Target, the aspartate carbamoyltransferase regulatory chain from a Candidatus Woesearchaeota archaeon: MKKPLVGEIGFGTVIDHIPCTATFKVLQLLGPQDDLVVVGNHFSSMKIGKKGIIKIANKILTEKELSKIAVLAPKATVNVINNGKVQQKYKITIPPQFKNVIKCINPNCISNHENSGTLFCVISANPLRVKCNYCEIVIDKEEIQLQ

Starting binder, a nanobody (VHH): QVQLVESGGGLVQPGGSLRLSCAASGSTLEIIGAGWYRQAPGKQRELVAHIFSDGGTNYADSVKGRFTISRDNAKNTVYLQMNSLKPEDTAVYYCNEFRAYRDSDGWLVFNGYESWGQGTQVTVSS

A model of the two together, with the target as the first chain:
């Protein structure tokens, strides 16, 4: 079947309003995909100047993926496409907590030595700052390591 | 929080049918979608079927015409009717529910409430 020029994916997800410096980091974060991926960068945006867009066929983003994207692109919007049309549109936001999304940078934290997982509370959304629930270290956005 | 319990898996011969159920309990957040995924040994989890809160559905190409997703809101249960089963349908099947809230401006906002069940094994073998 011949695809139209715009709105071509029949079902899947479009991540819009990605800062153009974050587009390829977001793509890398999502990892390999089995279906069509369209990546555009450096589009004009009235809201953020320049933006990136990622379209992924036959995929709905998981909670863990959305939480990771929230760190990199907290003002991105997500469009879920069904039957060639936008079925749902929602914002990504910084959640109050990150569960199993952020690695603790304190080498002595029990989360690095045991199967506890990680849990970070957000103490500031802008600028992003998070606090480990185990060792209480505070991590600024620039030091966040996603896992 | 939300607890999801899958049931209805089992062993079936090729051409047979199974009906999977996913019962949900808890949570006051708006359910905006539910889906069935499957994972065969050594493979990535794949989306099989999705149902949106407005009743829209989507199916993987490999199951179109054979599988039907539905939701009974009164029972808070999502179903997957699987007909004409093939050996390649063998997998652990997982349900999930995707939840969100509306902010003060009426925007749908995802805030980390996605729930998964423990999985139910479906085996299609002669």
């Amino acid at each position: 079947m011949k695809k139209p020029l715009v709105g071509e994916i029949g079902f899947g997800t479009v991540i819009d309003h990605i800062p153009c410096t974050a587009t390829f980091k977001v793509l890398q974060l999502l990892g390999p995909q089995d279906d069509l991926v369209v990546v555009g960068n450096h589009f004009s945006s009235m809201k953020i100047g320049k933006k990136g867009i990622i379209k992924i066929a036959n995929k709905i983003l998981t909670e863990k993926e959305l939480s990771k994207i929230a760190v990199l692109a907290p003002k991105a919007t997500v469009n879920v496409i069904n039957n060639g049309k936008v079925q749902q549109k929602y914002k990504i936001t910084i959640p109050p907590q990150f569960k199993n999304v952020i690695k603790c940078i304190n080498p002595n934290c029990i989360s690095n030595h045991e199967n506890s997982g990680t849990l970070f509370c957000v103490i500031s959304a802008n600028p992003l700052r998070v606090k480990c629930n185990y060792c209480e270290i505070v991590i600024d956005k620039e030091e966040i390591q996603l896992q | 929080q939300v607890q999801l319990v899958e049931s209805g898996g089992g062993l079936v011969q090729p051409g047979g049918s199974l009906r999977l159920s996913c019962a949900a309990s808890g949570s006051t957040l708006e359910i905006i979608g539910a889906g069935w995924y499957r994972q065969a040994p050594g493979k990535q989890r794949e989306l099989v079927a999705h149902i949106f809160s407005d009743g829209g559905t989507n199916y993987a190409d490999s199951v179109k015409g054979r599988f039907t997703i539905s939701r009974d809101n009164a029972k808070n249960t999502v179903y997957l009717q699987m007909n004409s089963l093939k050996p390649e349908d063998t997998a652990v099947y997982y349900c999930n529910e995707f939840r969100a809230y509306r902010d003060s401006d009426g925007w749908l906002v995802f805030n980390g409430y996605e729930s998964w069940g423990q999985g139910t094994q479906v085996t299609v073998s002669s």

The site centers on the target's strand from Q87 to I92. Around it lie strand residues V80 and N82, helix residues E63 and L66, and loop residues including F11, I60, L61, T93 and P95. At the start, the binder's CDR2 sits against the target's F11, N82 and Q87, while CDR3 pairs with the backbone of K91 and reaches the helix.

Numbering is sequential along each chain, rather than by an antibody scheme. All structures and binding effects here are computed predictions, not experimental measurements. Each design is made from, and compared with, the best one so far, called the incumbent.

The first design combines G33T in CDR1 with E114K in CDR3. Once both are in the sequence, predicted affinity is far lower. The binder's G33 has no stable contact, while E114 lies against the target's T62 and E63 and hydrogen-bonds to the E63 backbone. Lysine might seem a better neighbor for that acidic residue, but the new design cannot be placed reliably on the target. Either swap could be responsible, and both are dropped.

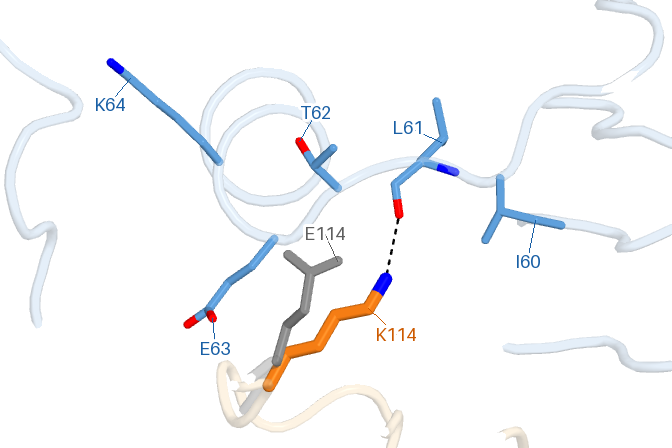
E114K near the target's T62 and E63, with the old side chain in gray, the new one in orange and target residues in blue. Throughout, dashed lines are the polar contacts of just the one model drawn; some don't hold up in repeat predictions, and the text doesn't count them.

Next is F52S in CDR2. As far as binding the target goes, it is predicted to be severely detrimental. The binder's phenylalanine covers the target's F11, V80, N82 and Q87, and with serine no convincing bound arrangement emerges. A small polar side chain probably cannot replace a ring across this partly hydrophobic patch. F52 stays.

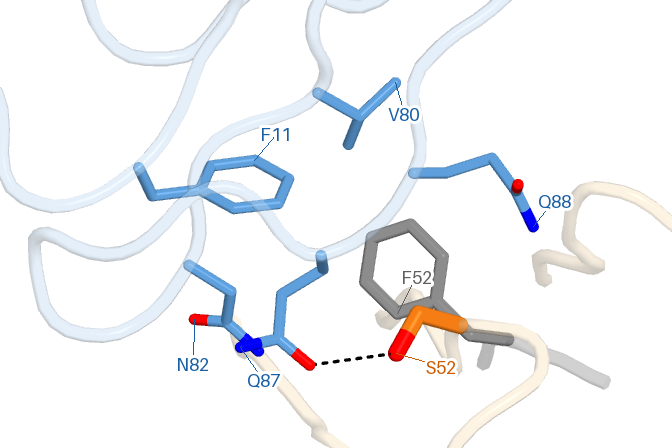
F52S with the target's F11, V80, N82, Q87 and Q88.

In this binder, V109Y in CDR3 does not appreciably alter modelled binding. Valine touches the target's T93, and the longer tyrosine reaches K91 as well. Meanwhile the binder's D103 loses its salt bridge to K91, and its E114 is no longer close to the like charge of E63. These changes may offset one another. The incumbent stands.

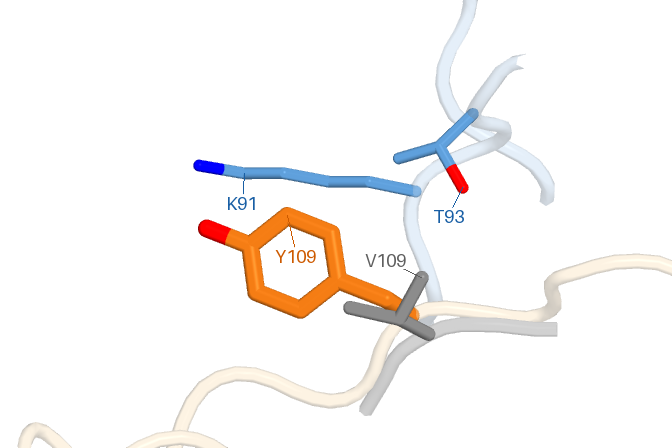
V109Y beside the target's K91 and T93.

Once G112F is in CDR3, expected affinity is higher. Glycine only grazes the target's E63, whereas phenylalanine rests against E63, L66, S67 and P95. The binder's V109 also gains contact with K91, although E114 loses its T62 contact and its bond to the E63 backbone. The added nonpolar contact plausibly outweighs those losses. This design becomes the incumbent.

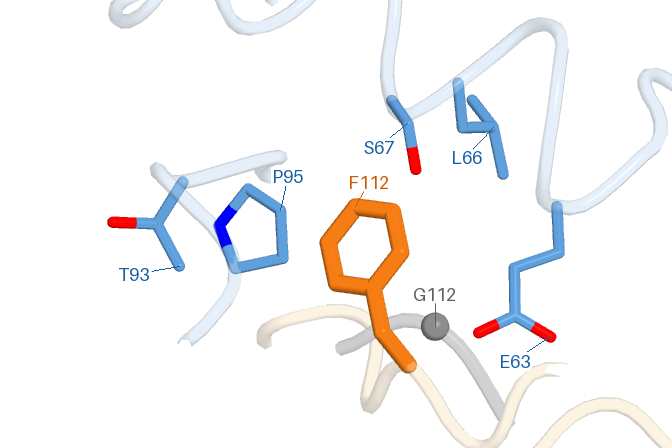
G112F among the target's E63, L66, S67, T93 and P95.

As far as predicted binding goes, F98Q in CDR3 is beneficial. Phenylalanine leans on the target's I60, while glutamine instead hydrogen-bonds to the backbone of L61. This spot seems better served by a polar partner for the main chain than by a ring against isoleucine. Q98 joins F112 in the incumbent.

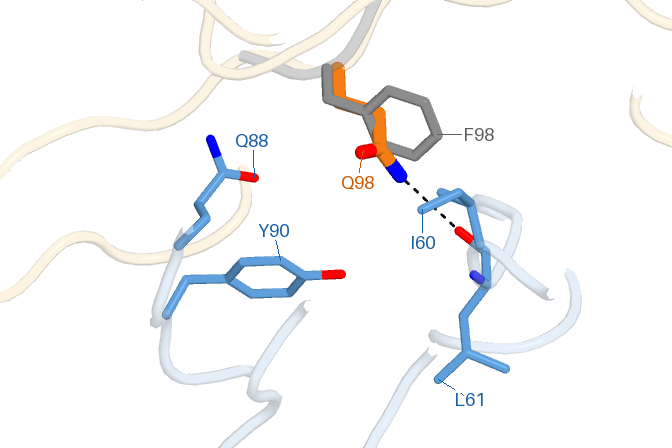
F98Q with the target's I60, L61, Q88 and Y90.

The next design pairs I32L in CDR1 with F112G, which restores the original glycine. Together they boost modelled binding. Leucine does what isoleucine did, touching the target's Q88 and Y90 and bonding to Q88 through its own backbone. Position 112 gives up its contact with L66 and S67 and only brushes E63 and P95.

Elsewhere in the binder, W107 gains the target's T77 and Y90, and F110 adds a backbone-to-backbone hydrogen bond with T93. E114 loses a backbone bond to E63 but also the close approach of their charges. CDR3 may be settling better along the strand, though neither swap can be credited alone, and the earlier gain from F112 may depend on the surrounding sequence. The incumbent now differs from the start by I32L and F98Q.

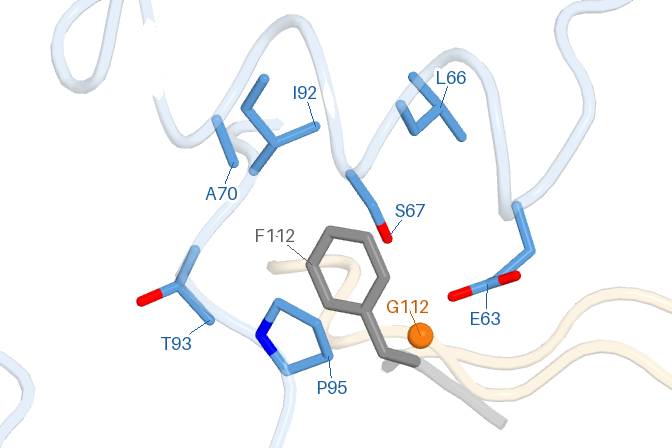
F112G with the target's E63, L66, S67, A70, I92, T93 and P95.

With Q98T in the sequence, computed affinity is much lower. The hydrogen bond to the target's L61 backbone disappears, threonine finds no lasting contact, and the binder's H50 comes away from I60. Threonine is polar too, but is probably too short to reach L61, and it lacks the bulk with which phenylalanine reached I60. Q98 is kept.

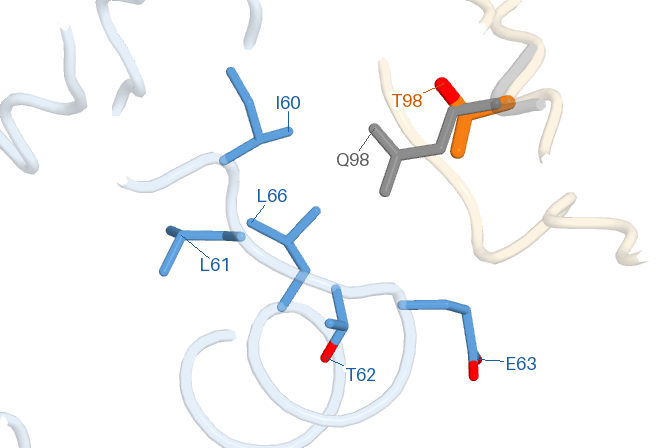
Q98T near the target's I60, L61, T62, E63 and L66.

For binding to the target, F52N is predicted to be detrimental. Asparagine loses the ring's contacts with the target's F11, V80 and N82 and only skims Q87 and Q88. The binder's S53 gains a hydrogen bond to Q88, but D54 loses its bond to Q87, and E114 again comes close to the charge of E63. As with serine, the likely cost is the missing broad nonpolar face. The swap is discarded.

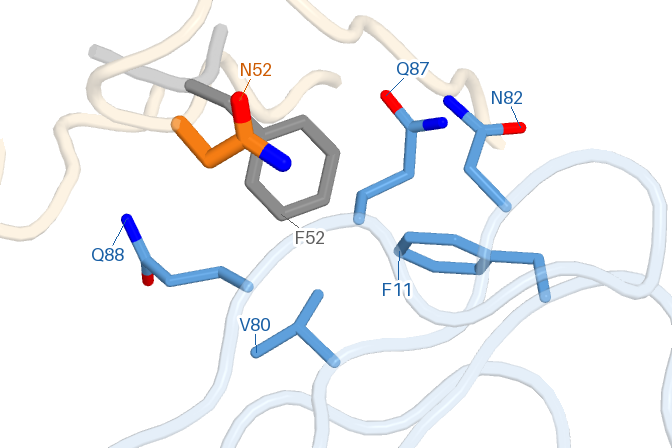
F52N with the target's F11, V80, N82, Q87 and Q88.

In this binder, N111S in CDR3 reduces predicted binding. Asparagine has only glancing contact with the target's T93, P95 and P96, and serine is much the same, also brushing I94. The contacts do not explain the loss. N111 stays.

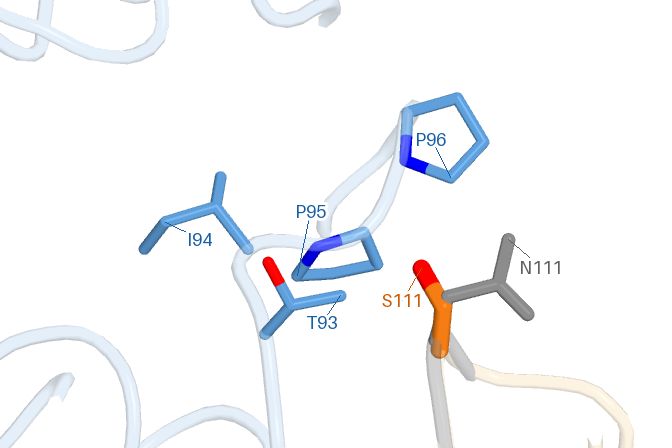
N111S beside the target's T93, I94, P95 and P96.

Once L108T and G112S are both in CDR3, expected affinity is lower. The binder's L108 lies on the target's Y90 and pairs with the K91 backbone, whereas threonine touches T93 instead. S112 meets P96, where glycine grazed E63 and P95. The binder's W107 and V109 now make backbone bonds with K91, and V109 contacts Y90, but W107 leaves T77 and K89 and the D103 salt bridge breaks. This suggests that the loop slips into a less favorable alignment, though the effect cannot be assigned to one swap. Neither is kept.

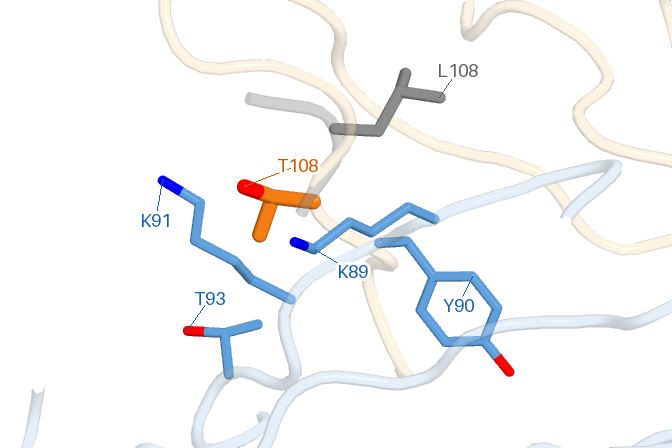
L108T along the target's K89, Y90, K91 and T93.

As far as modelled binding goes, H50Y in CDR2 is about neutral. Histidine and tyrosine both rest against the target's I60, so either flat ring appears adequate. The incumbent keeps H50.

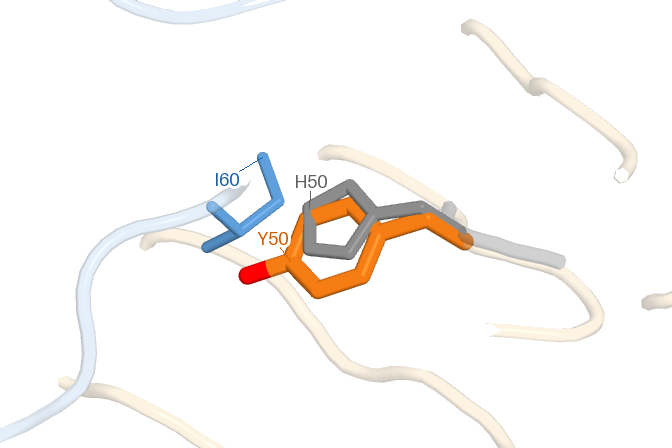
H50Y next to the target's I60.

In this binder, F110T in CDR3 is predicted to reduce binding. Phenylalanine contacts the target's E63, L66 and Y90, while its backbone pairs with K91 and T93. Threonine retains only the Y90 contact. The ring probably bridges helix and strand and helps hold the main chain in position to pair. F110 remains.

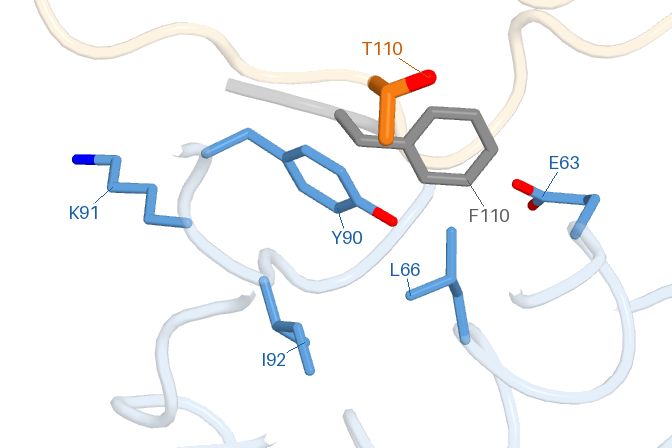
F110T among the target's E63, L66, Y90, K91 and I92.

Once G56H is in CDR2, computed affinity is essentially unchanged. Glycine just brushes the target's N82 and Q87, while histidine lies against Q87 and hydrogen-bonds to it. A bond at this polar edge may be worth little more than the bonds to water it replaces. The swap is not carried forward.

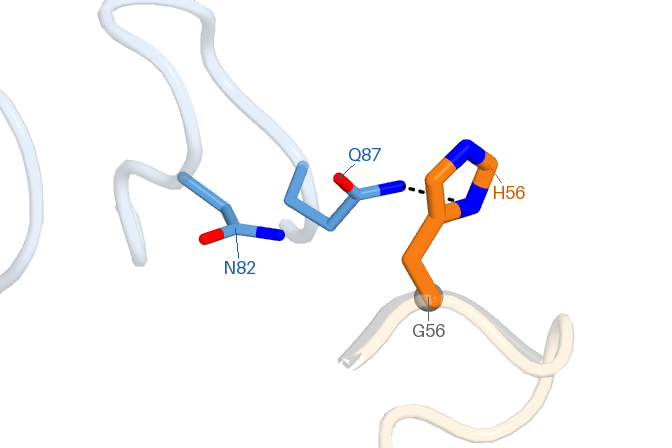
G56H near the target's N82 and Q87.

For predicted binding, D54Q in CDR2 is roughly neutral. Aspartate hydrogen-bonds to the target's Q87, and glutamine makes only light contact with Q87 and Q88. Losing a bond to Q87 thus seems to matter as little as adding one. The incumbent is unchanged.

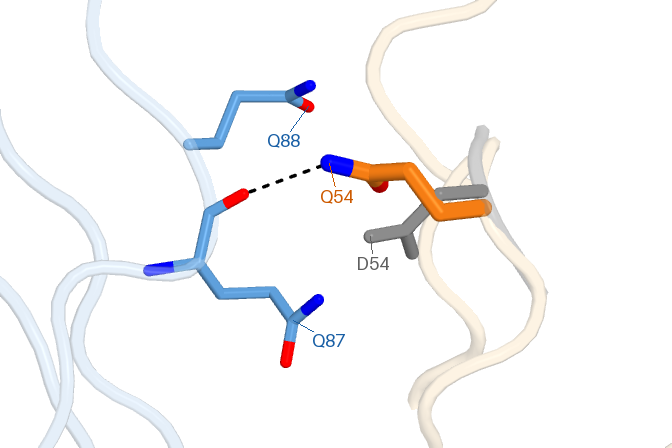
D54Q beside the target's Q87 and Q88.

In this binder, F110L reduces expected binding. Leucine keeps the target's L66 and Y90, but loses E63 and the backbone pairing with K91 and T93. The binder's N111 gains hydrogen bonds to T93 and contact with P95, while T57 loses its backbone bond to N82. Taken with the threonine result, this suggests that position 110 needs the ring's size and shape as well as its hydrophobicity. F110 is retained.

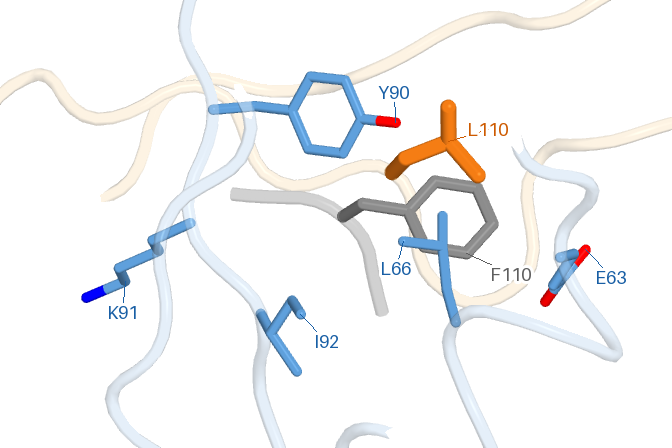
F110L among the target's E63, L66, Y90, K91 and I92.

The best design overall carries I32L and F98Q. It is predicted to bind far better than the starting nanobody, and its interface is modelled with confidence.

Final sequence: QVQLVESGGGLVQPGGSLRLSCAASGSTLEILGAGWYRQAPGKQRELVAHIFSDGGTNYADSVKGRFTISRDNAKNTVYLQMNSLKPEDTAVYYCNEQRAYRDSDGWLVFNGYESWGQGTQVTVSS

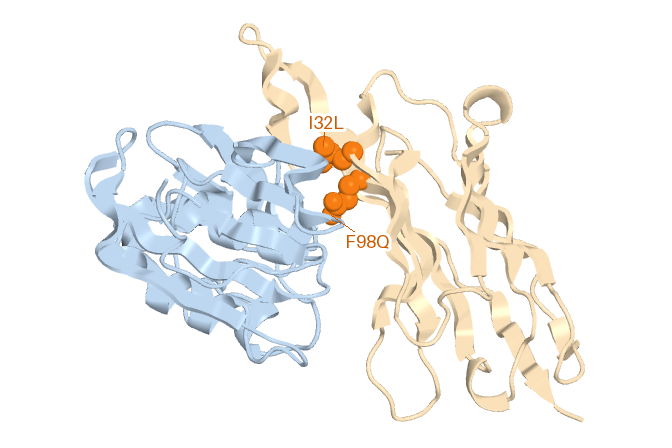
The final complex, with the target in pale blue, the binder in pale orange and the side chains that differ from the start as orange spheres.

Against this target, the predictions favor phenylalanine at binder position 52, covering the target's F11 and V80, and at 110, spanning L66 and Y90. They favor glutamine at 98, apparently long enough to reach the L61 backbone, and a CDR3 that pairs with K91 and T93 through L108 and F110, with W107 lying alongside. L32 and G112 are supported as a pair, and N111 is preferred to serine for reasons that remain unclear.

The predictions are tolerant of tyrosine at 50 or 109, and of gaining or losing a hydrogen bond to the target's Q87. They disfavor small polar residues at 52, threonine or leucine at 110, and threonine at 98, along with the combinations G33T with E114K and L108T with G112S.